# Changing a minibinder against a glutaredoxin-like protein

The target is a vertebrate glutaredoxin-like protein, or possibly one domain of it.

Target sequence: PTLFSKDPCPLCDEAKEQLEPLRHRFVLQQVDISLPQNAVWRQRYALDIPVFHLNGRFVMKHRVDLQLLDSLLRDEQGTGGQEDN

Starting 94-residue minibinder: GVNAIRGYFRQMRRILRANYPGDPLVMRAVGKLREYARDPARLARDLKIVANILTALAEILAESKVDAPRARRRVERLIRRAHREIRRERRAAQ

Folding the sequences together gives this model.
């Protein structure tokens, strides 16, 4: 999972705190959109951060939806097993 | 209140449309300001998000290649006024 953010960003800080109940279930990669190498991401998301991706796909922005994230993490782990989708 | 913030957004949009039409990131911000100016219930609900957008807009303007220093200063003043009014609205909601 990837969090697109920058500093300062109080809403990004809140999002990181909201992720804590599930933080043990994944390794969070962070992309600082203010860095020059991330200019494409800044162009895309400057007005939308914090933005969260899972497996390269957009999931949510601004606020963390823990129920959605939990279900997506379970689906990812169950993709080689049983599920309906 | 919320109507004052909407007024600031309309003023920002007027100045930005006239002075930054070729900056796609600025114009995207103009779109978001329009959406909130037209929807006071959403604006009142999303004050933290709106504050985040205004901070991002100030940074976008500071980095823009468009040479419009007077327009930039006018919008930055409006951003500061909007931030103050947002803080006032957030305190009143507690």
């Amino acid at each position: 999972p990837t969090l697109f953010s920058k500093d300062p960003c109080p809403l990004c800080d809140e999002a990181k705190e909201q992720l804590e109940p599930l933080r043990h279930r994944f390794v969070l990669q962070q992309v600082d959109i203010s860095l020059p190498q991330n200019a494409v991401w800044r162009q895309r998301y400057a007005l939308d951060i914090p933005v969260f991706h899972l497996n390269g796909r957009f999931v949510m922005k601004h606020r963390v939806d823990l129920q959605l994230l939990d279900s997506l993490l379970r689906d990812e782990q169950g993709t080689g097993g049983q599920e309906d989708n | 209140g919320v109507n004052a913030i909407r007024g600031y957004f309309r003023q920002m949009r007027r100045i930005l449309r006239a002075n930054y039409p070729g900056d796609p990131l600025v114009m995207r911000a103009v779109g978001k300001l329009r959406e909130y100016a037209r929807d006071p219930a959403r604006l009142a609900r999303d004050l933290k998000i709106v504050a985040n957008i205004l901070t991002a807009l100030a940074e976008i303007l500071a980095e823009s290649k468009v040479d419009a220093p007077r327009a930039r200063r006018r919008v930055e003043r409006l951003i500061r006024r909007a931030h103050r009014e947002i803080r006032r609205e957030r305190r009143a909601a507690q």

The target's site includes the loop stretch A46 to I49, helical residues L11, E14 and R42 to R44, and the polar run K61, H62 and R63. All structures and effects here come from computational prediction, and none is confirmed by experiment.

## Step 1: K48H

Would swapping the starting design for the K48H variant improve predicted binding?

Result: No, a setback. Histidine in binder helix 3 reaches target L11 and R63 but gives up lysine's salt bridge to target E14, which seems to be worth more. K48 stays.

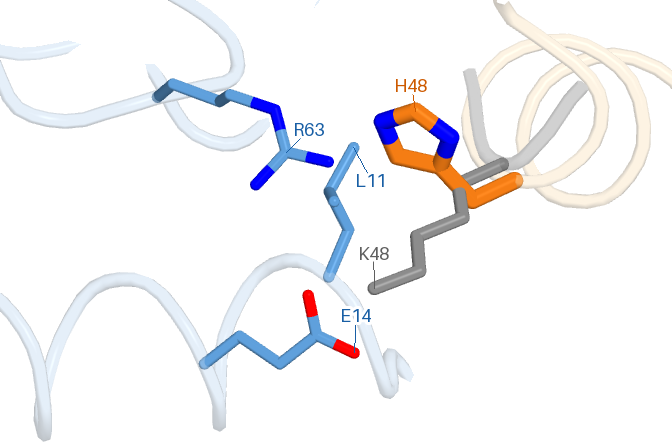
K48H, with the old side chain gray, the new one orange, and target L11, E14 and R63 blue. Throughout, dashed lines are the polar contacts of just the one model drawn; the discussion ignores those that don't recur across predictions.

## Step 2: N52Q

If N52Q were the only difference from the running best, would predicted binding remain the same?

Result: No, it is predicted to increase. This helix 3 position still touches target L11 and hydrogen-bonds to the backbone of target I49. Glutamine's extra reach apparently allows a second backbone bond, to target L11. N52Q is carried forward.

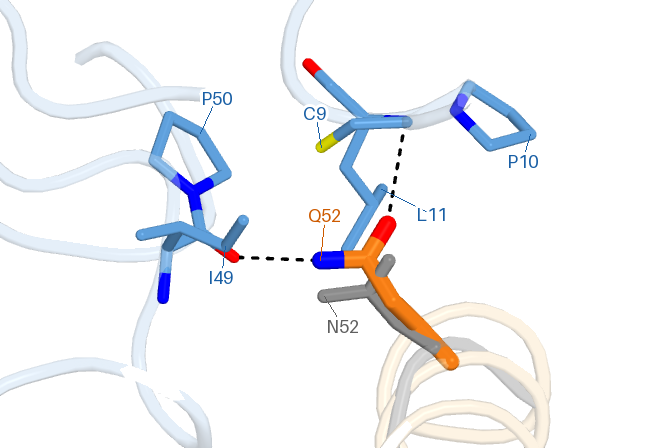
N52Q beside target L11 and I49.

## Step 3: I49Y

What does I49Y do to the modelled interaction?

Result: It loosens it greatly. Binder I49, in helix 3, rests against target L11 and H62. Tyrosine hydrogen-bonds to target L47 and D48 but leaves L11, and binder Q52 loses its L11 bond too. The ring may be too bulky, and isoleucine stays.

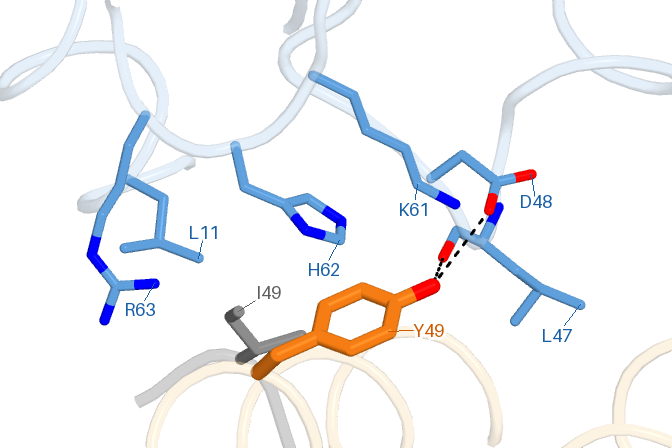
I49Y among target L11, L47, D48 and H62.

## Step 4: D67N

Is D67N tolerated without loss of predicted affinity?

Result: Yes, predicted affinity is about unchanged. Neither side chain in this binder loop makes lasting contact with the target, so the charge probably matters little. The change is not kept.

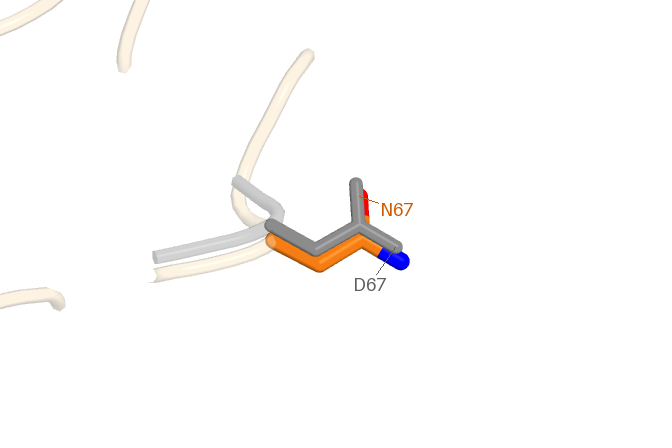
D67N, with no target residue close enough to draw.

## Step 5: L25Y

Would the L25Y variant be expected to lose grip on the target?

Result: Yes, its predicted grip loosens sharply. Leucine in binder helix 2 lies against target A46, whereas tyrosine meets target Q43 instead. The small nonpolar patch seems to suit leucine, which stays.

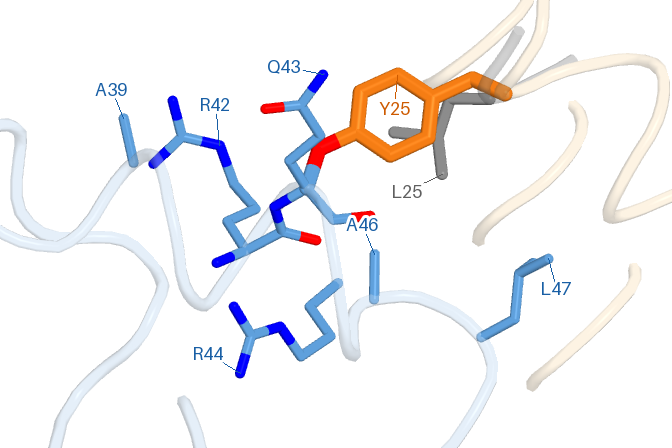
L25Y near target Q43 and A46.

## Step 6: R45Y

What is the verdict on R45Y: tighter, looser or the same predicted binding?

Result: Tighter. Arginine in binder helix 3 only grazes target R63. Tyrosine lies against it and adds a backbone hydrogen bond, plausibly because a neutral ring suits a positive neighbour better than another positive charge does. R45Y is kept.

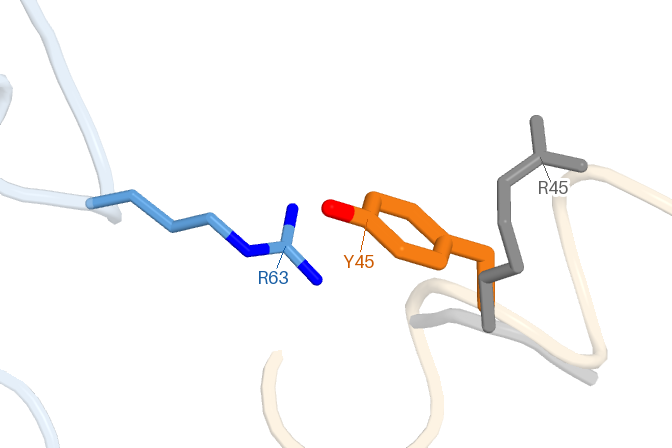
R45Y beside target R63.

## Step 7: I49K

Would swapping the running best for the I49K variant improve predicted binding?

Result: No, a large setback. Lysine still touches target L11 and H62 and bonds to the target backbone from L47 to I49, but binder Y45 loses its hold on target R63. Burying a charge probably costs more than those bonds return. Isoleucine stays.

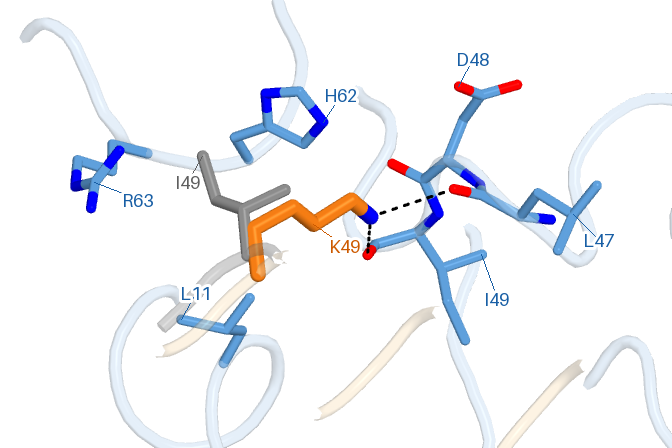
I49K among target L11, D48, H62 and R63.

## Step 8: L25W

With L25W as the only difference, would computed binding remain the same?

Result: No, it is predicted to decrease. Binder L25 now touches target Q43 and A46. Tryptophan keeps Q43 and reaches target R42 but, like tyrosine, abandons A46, the likely cost. The change is dropped.

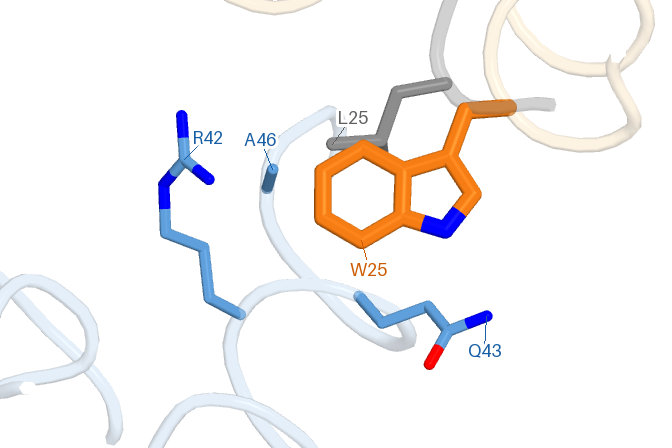
L25W near target R42, Q43 and A46.

## Step 9: Q52R

What does Q52R do to the predicted interaction?

Result: Nothing notable; it holds. Arginine leans on target L11 and I49 but loses both backbone bonds and brings positive charge near target K6. New packing elsewhere, including binder A56 against target L47, may compensate. Q52 stays.

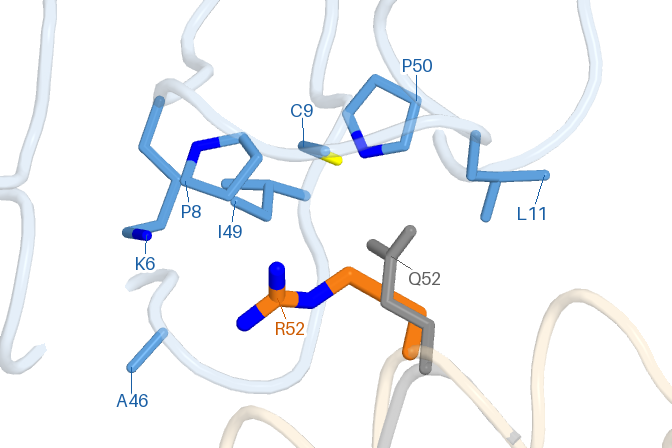
Q52R near target K6, L11 and I49.

## Step 10: D46E

Is D46E tolerated without loss of modelled affinity?

Result: No, modelled affinity falls. Aspartate in binder helix 3 forms a salt bridge with target R63, which glutamate hardly contacts. The charge is identical, so side-chain length appears to matter. D46 stays.

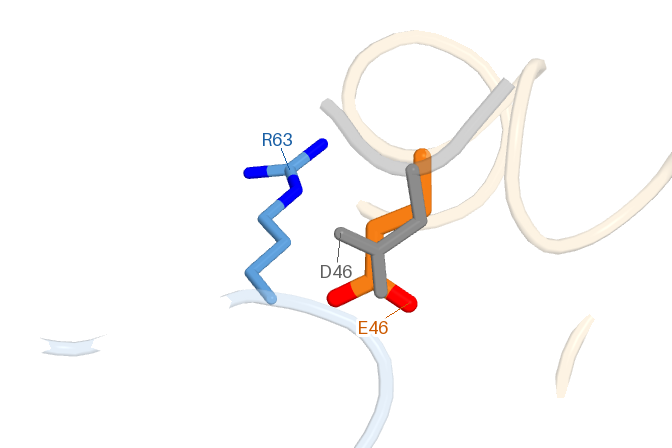
D46E beside target R63.

## Step 11: L25E

Would the L25E variant lose grip in the prediction?

Result: Yes, its modelled grip loosens. Glutamate keeps target Q43 but loses A46, and binder E63 loses its salt bridge to target R42. A charged group seems a poor substitute for leucine's nonpolar surface. The change is set aside.

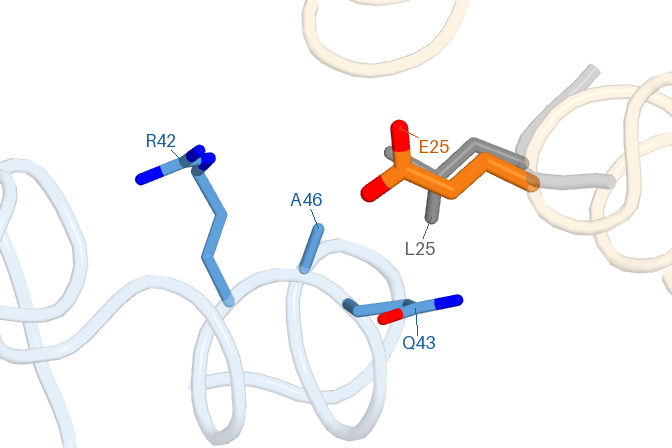
L25E near target R42, Q43 and A46.

## Step 12: I53L

Is predicted binding with I53L tighter, looser or the same?

Result: About the same. Leucine in helix 3 settles against target L47, which isoleucine only brushes, and binder L25 reaches L47 too. The contacts do not explain why this brings no gain. I53 stays.

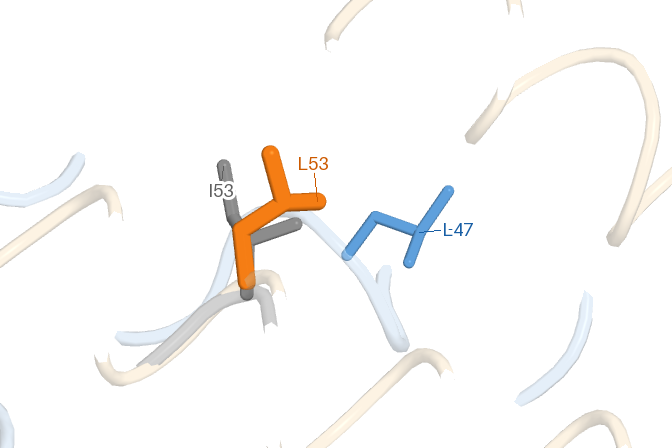
I53L beside target L47.

## Step 13: K32Y

Would swapping the running best for the K32Y variant improve expected binding?

Result: Yes, an improvement. Lysine in binder helix 2 touches target L47 and pairs with D48, but sits near the target's positive K61. Tyrosine keeps L47, adds target H62, and hydrogen-bonds to both D48 and K61. Less repulsion and broader packing may both help. K32Y is carried forward.

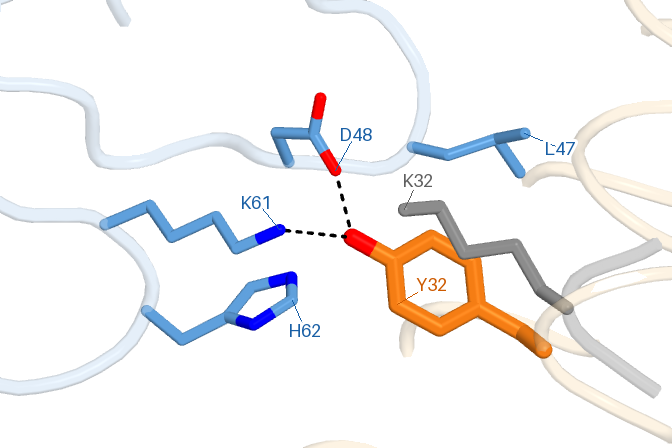
K32Y among target L47, D48, K61 and H62.

## Step 14: K48Y

If K48Y were the only difference, would predicted binding remain the same?

Result: No, it is expected to decrease. Tyrosine trades the salt bridge with target E14 for contact with target L11, much as histidine does, again suggesting that the charge pair matters. Elsewhere, binder E59 gains a bridge to target K6 while binder E63 loses its own to target R42. K48 stays.

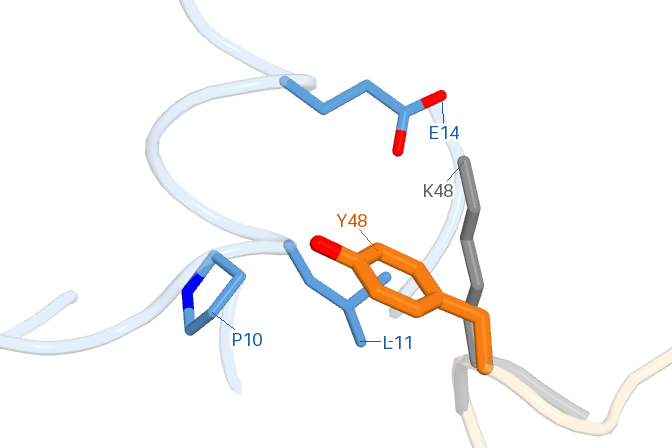
K48Y near target P10, L11 and E14.

## Step 15: A56V

What does A56V do to the computed interaction?

Result: Little; it holds. Valine in helix 3 presses against target A46 and L47, which alanine scarcely reaches. There seems to be room for it but little benefit, and A56 stays.

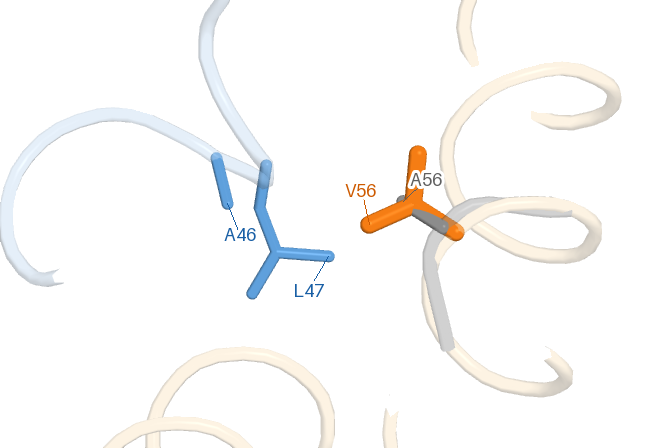
A56V beside target A46 and L47.

## Step 16: I49N

Is I49N tolerated without loss of predicted affinity?

Result: No, predicted affinity drops steeply. Binder I49 now touches target L11, H62 and R63. Asparagine keeps the first two and hydrogen-bonds to H62, but loses R63, and binder Y45's backbone bond to R63 also goes. Polar bonds again seem unable to replace isoleucine's nonpolar fit, and the change is dropped.

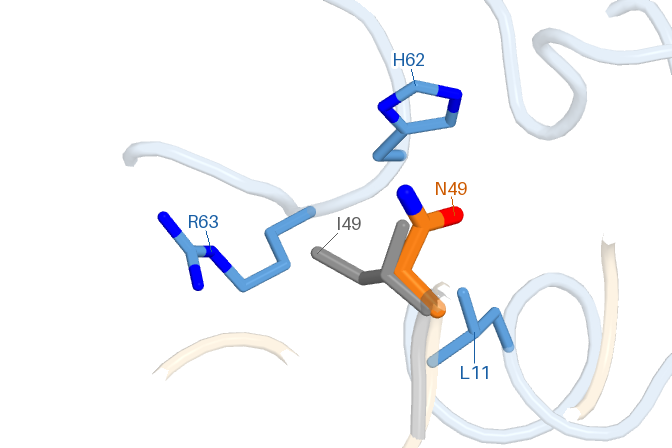
I49N among target L11, H62 and R63.

## Step 17: D46S

Would the D46S variant be expected to lose grip?

Result: Yes, its predicted grip loosens. Neutral serine cannot make aspartate's salt bridge to target R63, and binder E63's bridge to target R42 also disappears. Together with D46E, this suggests that both charge and length count. D46 stays.

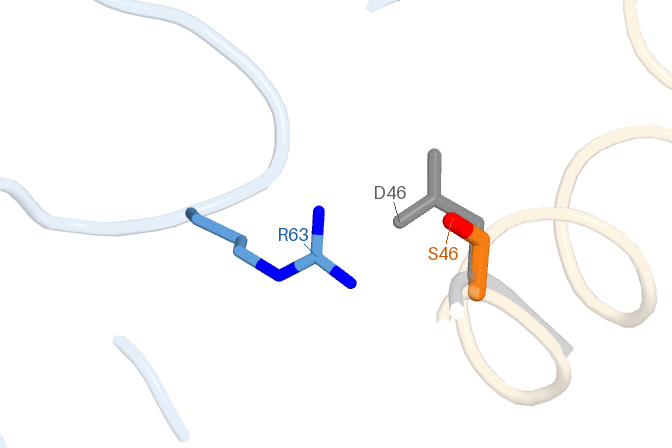
D46S beside target R63.

## Step 18: E59Y

What is the verdict on E59Y: tighter, looser or the same modelled binding?

Result: Looser. Glutamate in binder helix 3 now only skims target K6, and tyrosine finds no stable partner. A weak charge attraction may be lost, though such faint contact explains little. E59 stays.

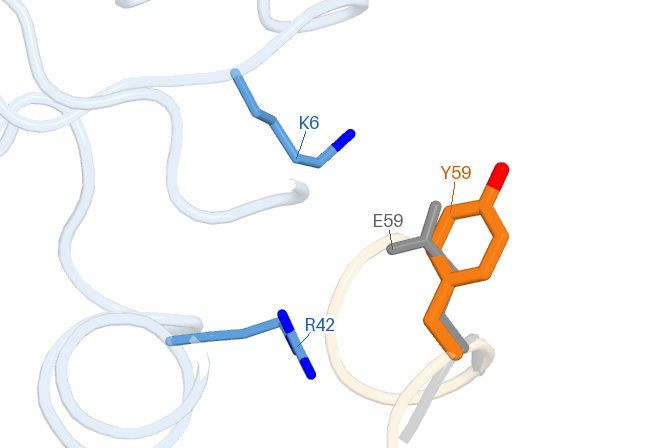
E59Y near target K6 and R42.

## The final design: K32Y/R45Y/N52Q

The overall best carries K32Y/R45Y/N52Q. It is predicted to bind far better than the starting design, with a confidently modelled interface.

Final sequence: GVNAIRGYFRQMRRILRANYPGDPLVMRAVGYLREYARDPARLAYDLKIVAQILTALAEILAESKVDAPRARRRVERLIRRAHREIRRERRAAQ

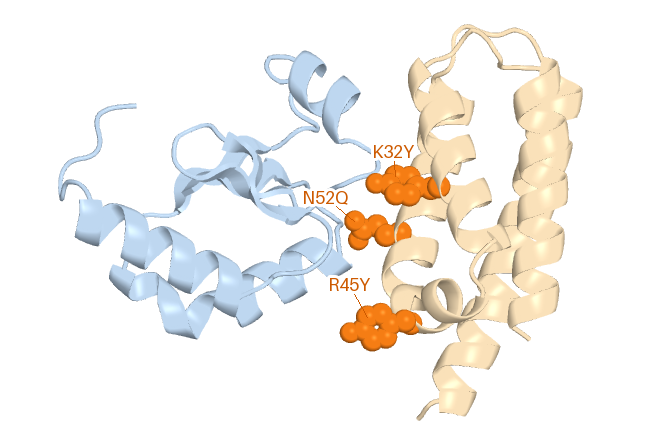
The final complex, with the target pale blue, the binder pale orange and the K32Y/R45Y/N52Q side chains as orange spheres.

## What does this target want from a binder?

The predictions favor medium-sized aliphatic side chains at two binder positions: I49 against target L11, H62 and R63, and L25 against target A46. Around them, they favor tyrosine at binder position 32, bonding to target D48 and K61, and at 45, lying against target R63. At binder position 52, glutamine reaches the backbone of target L11 and I49, although arginine does about as well. Two salt bridges appear worth keeping: binder D46 with target R63, and binder K48 with target E14.

On the binder, the predictions argue against aromatic or acidic residues at 25, aromatic, charged or polar ones at 49, rings at 48, a longer or neutral side chain at 46, and tyrosine at 59. Extra packing at 53 or 56 makes little difference, and added hydrogen bonds at 49 do not make up for losing isoleucine.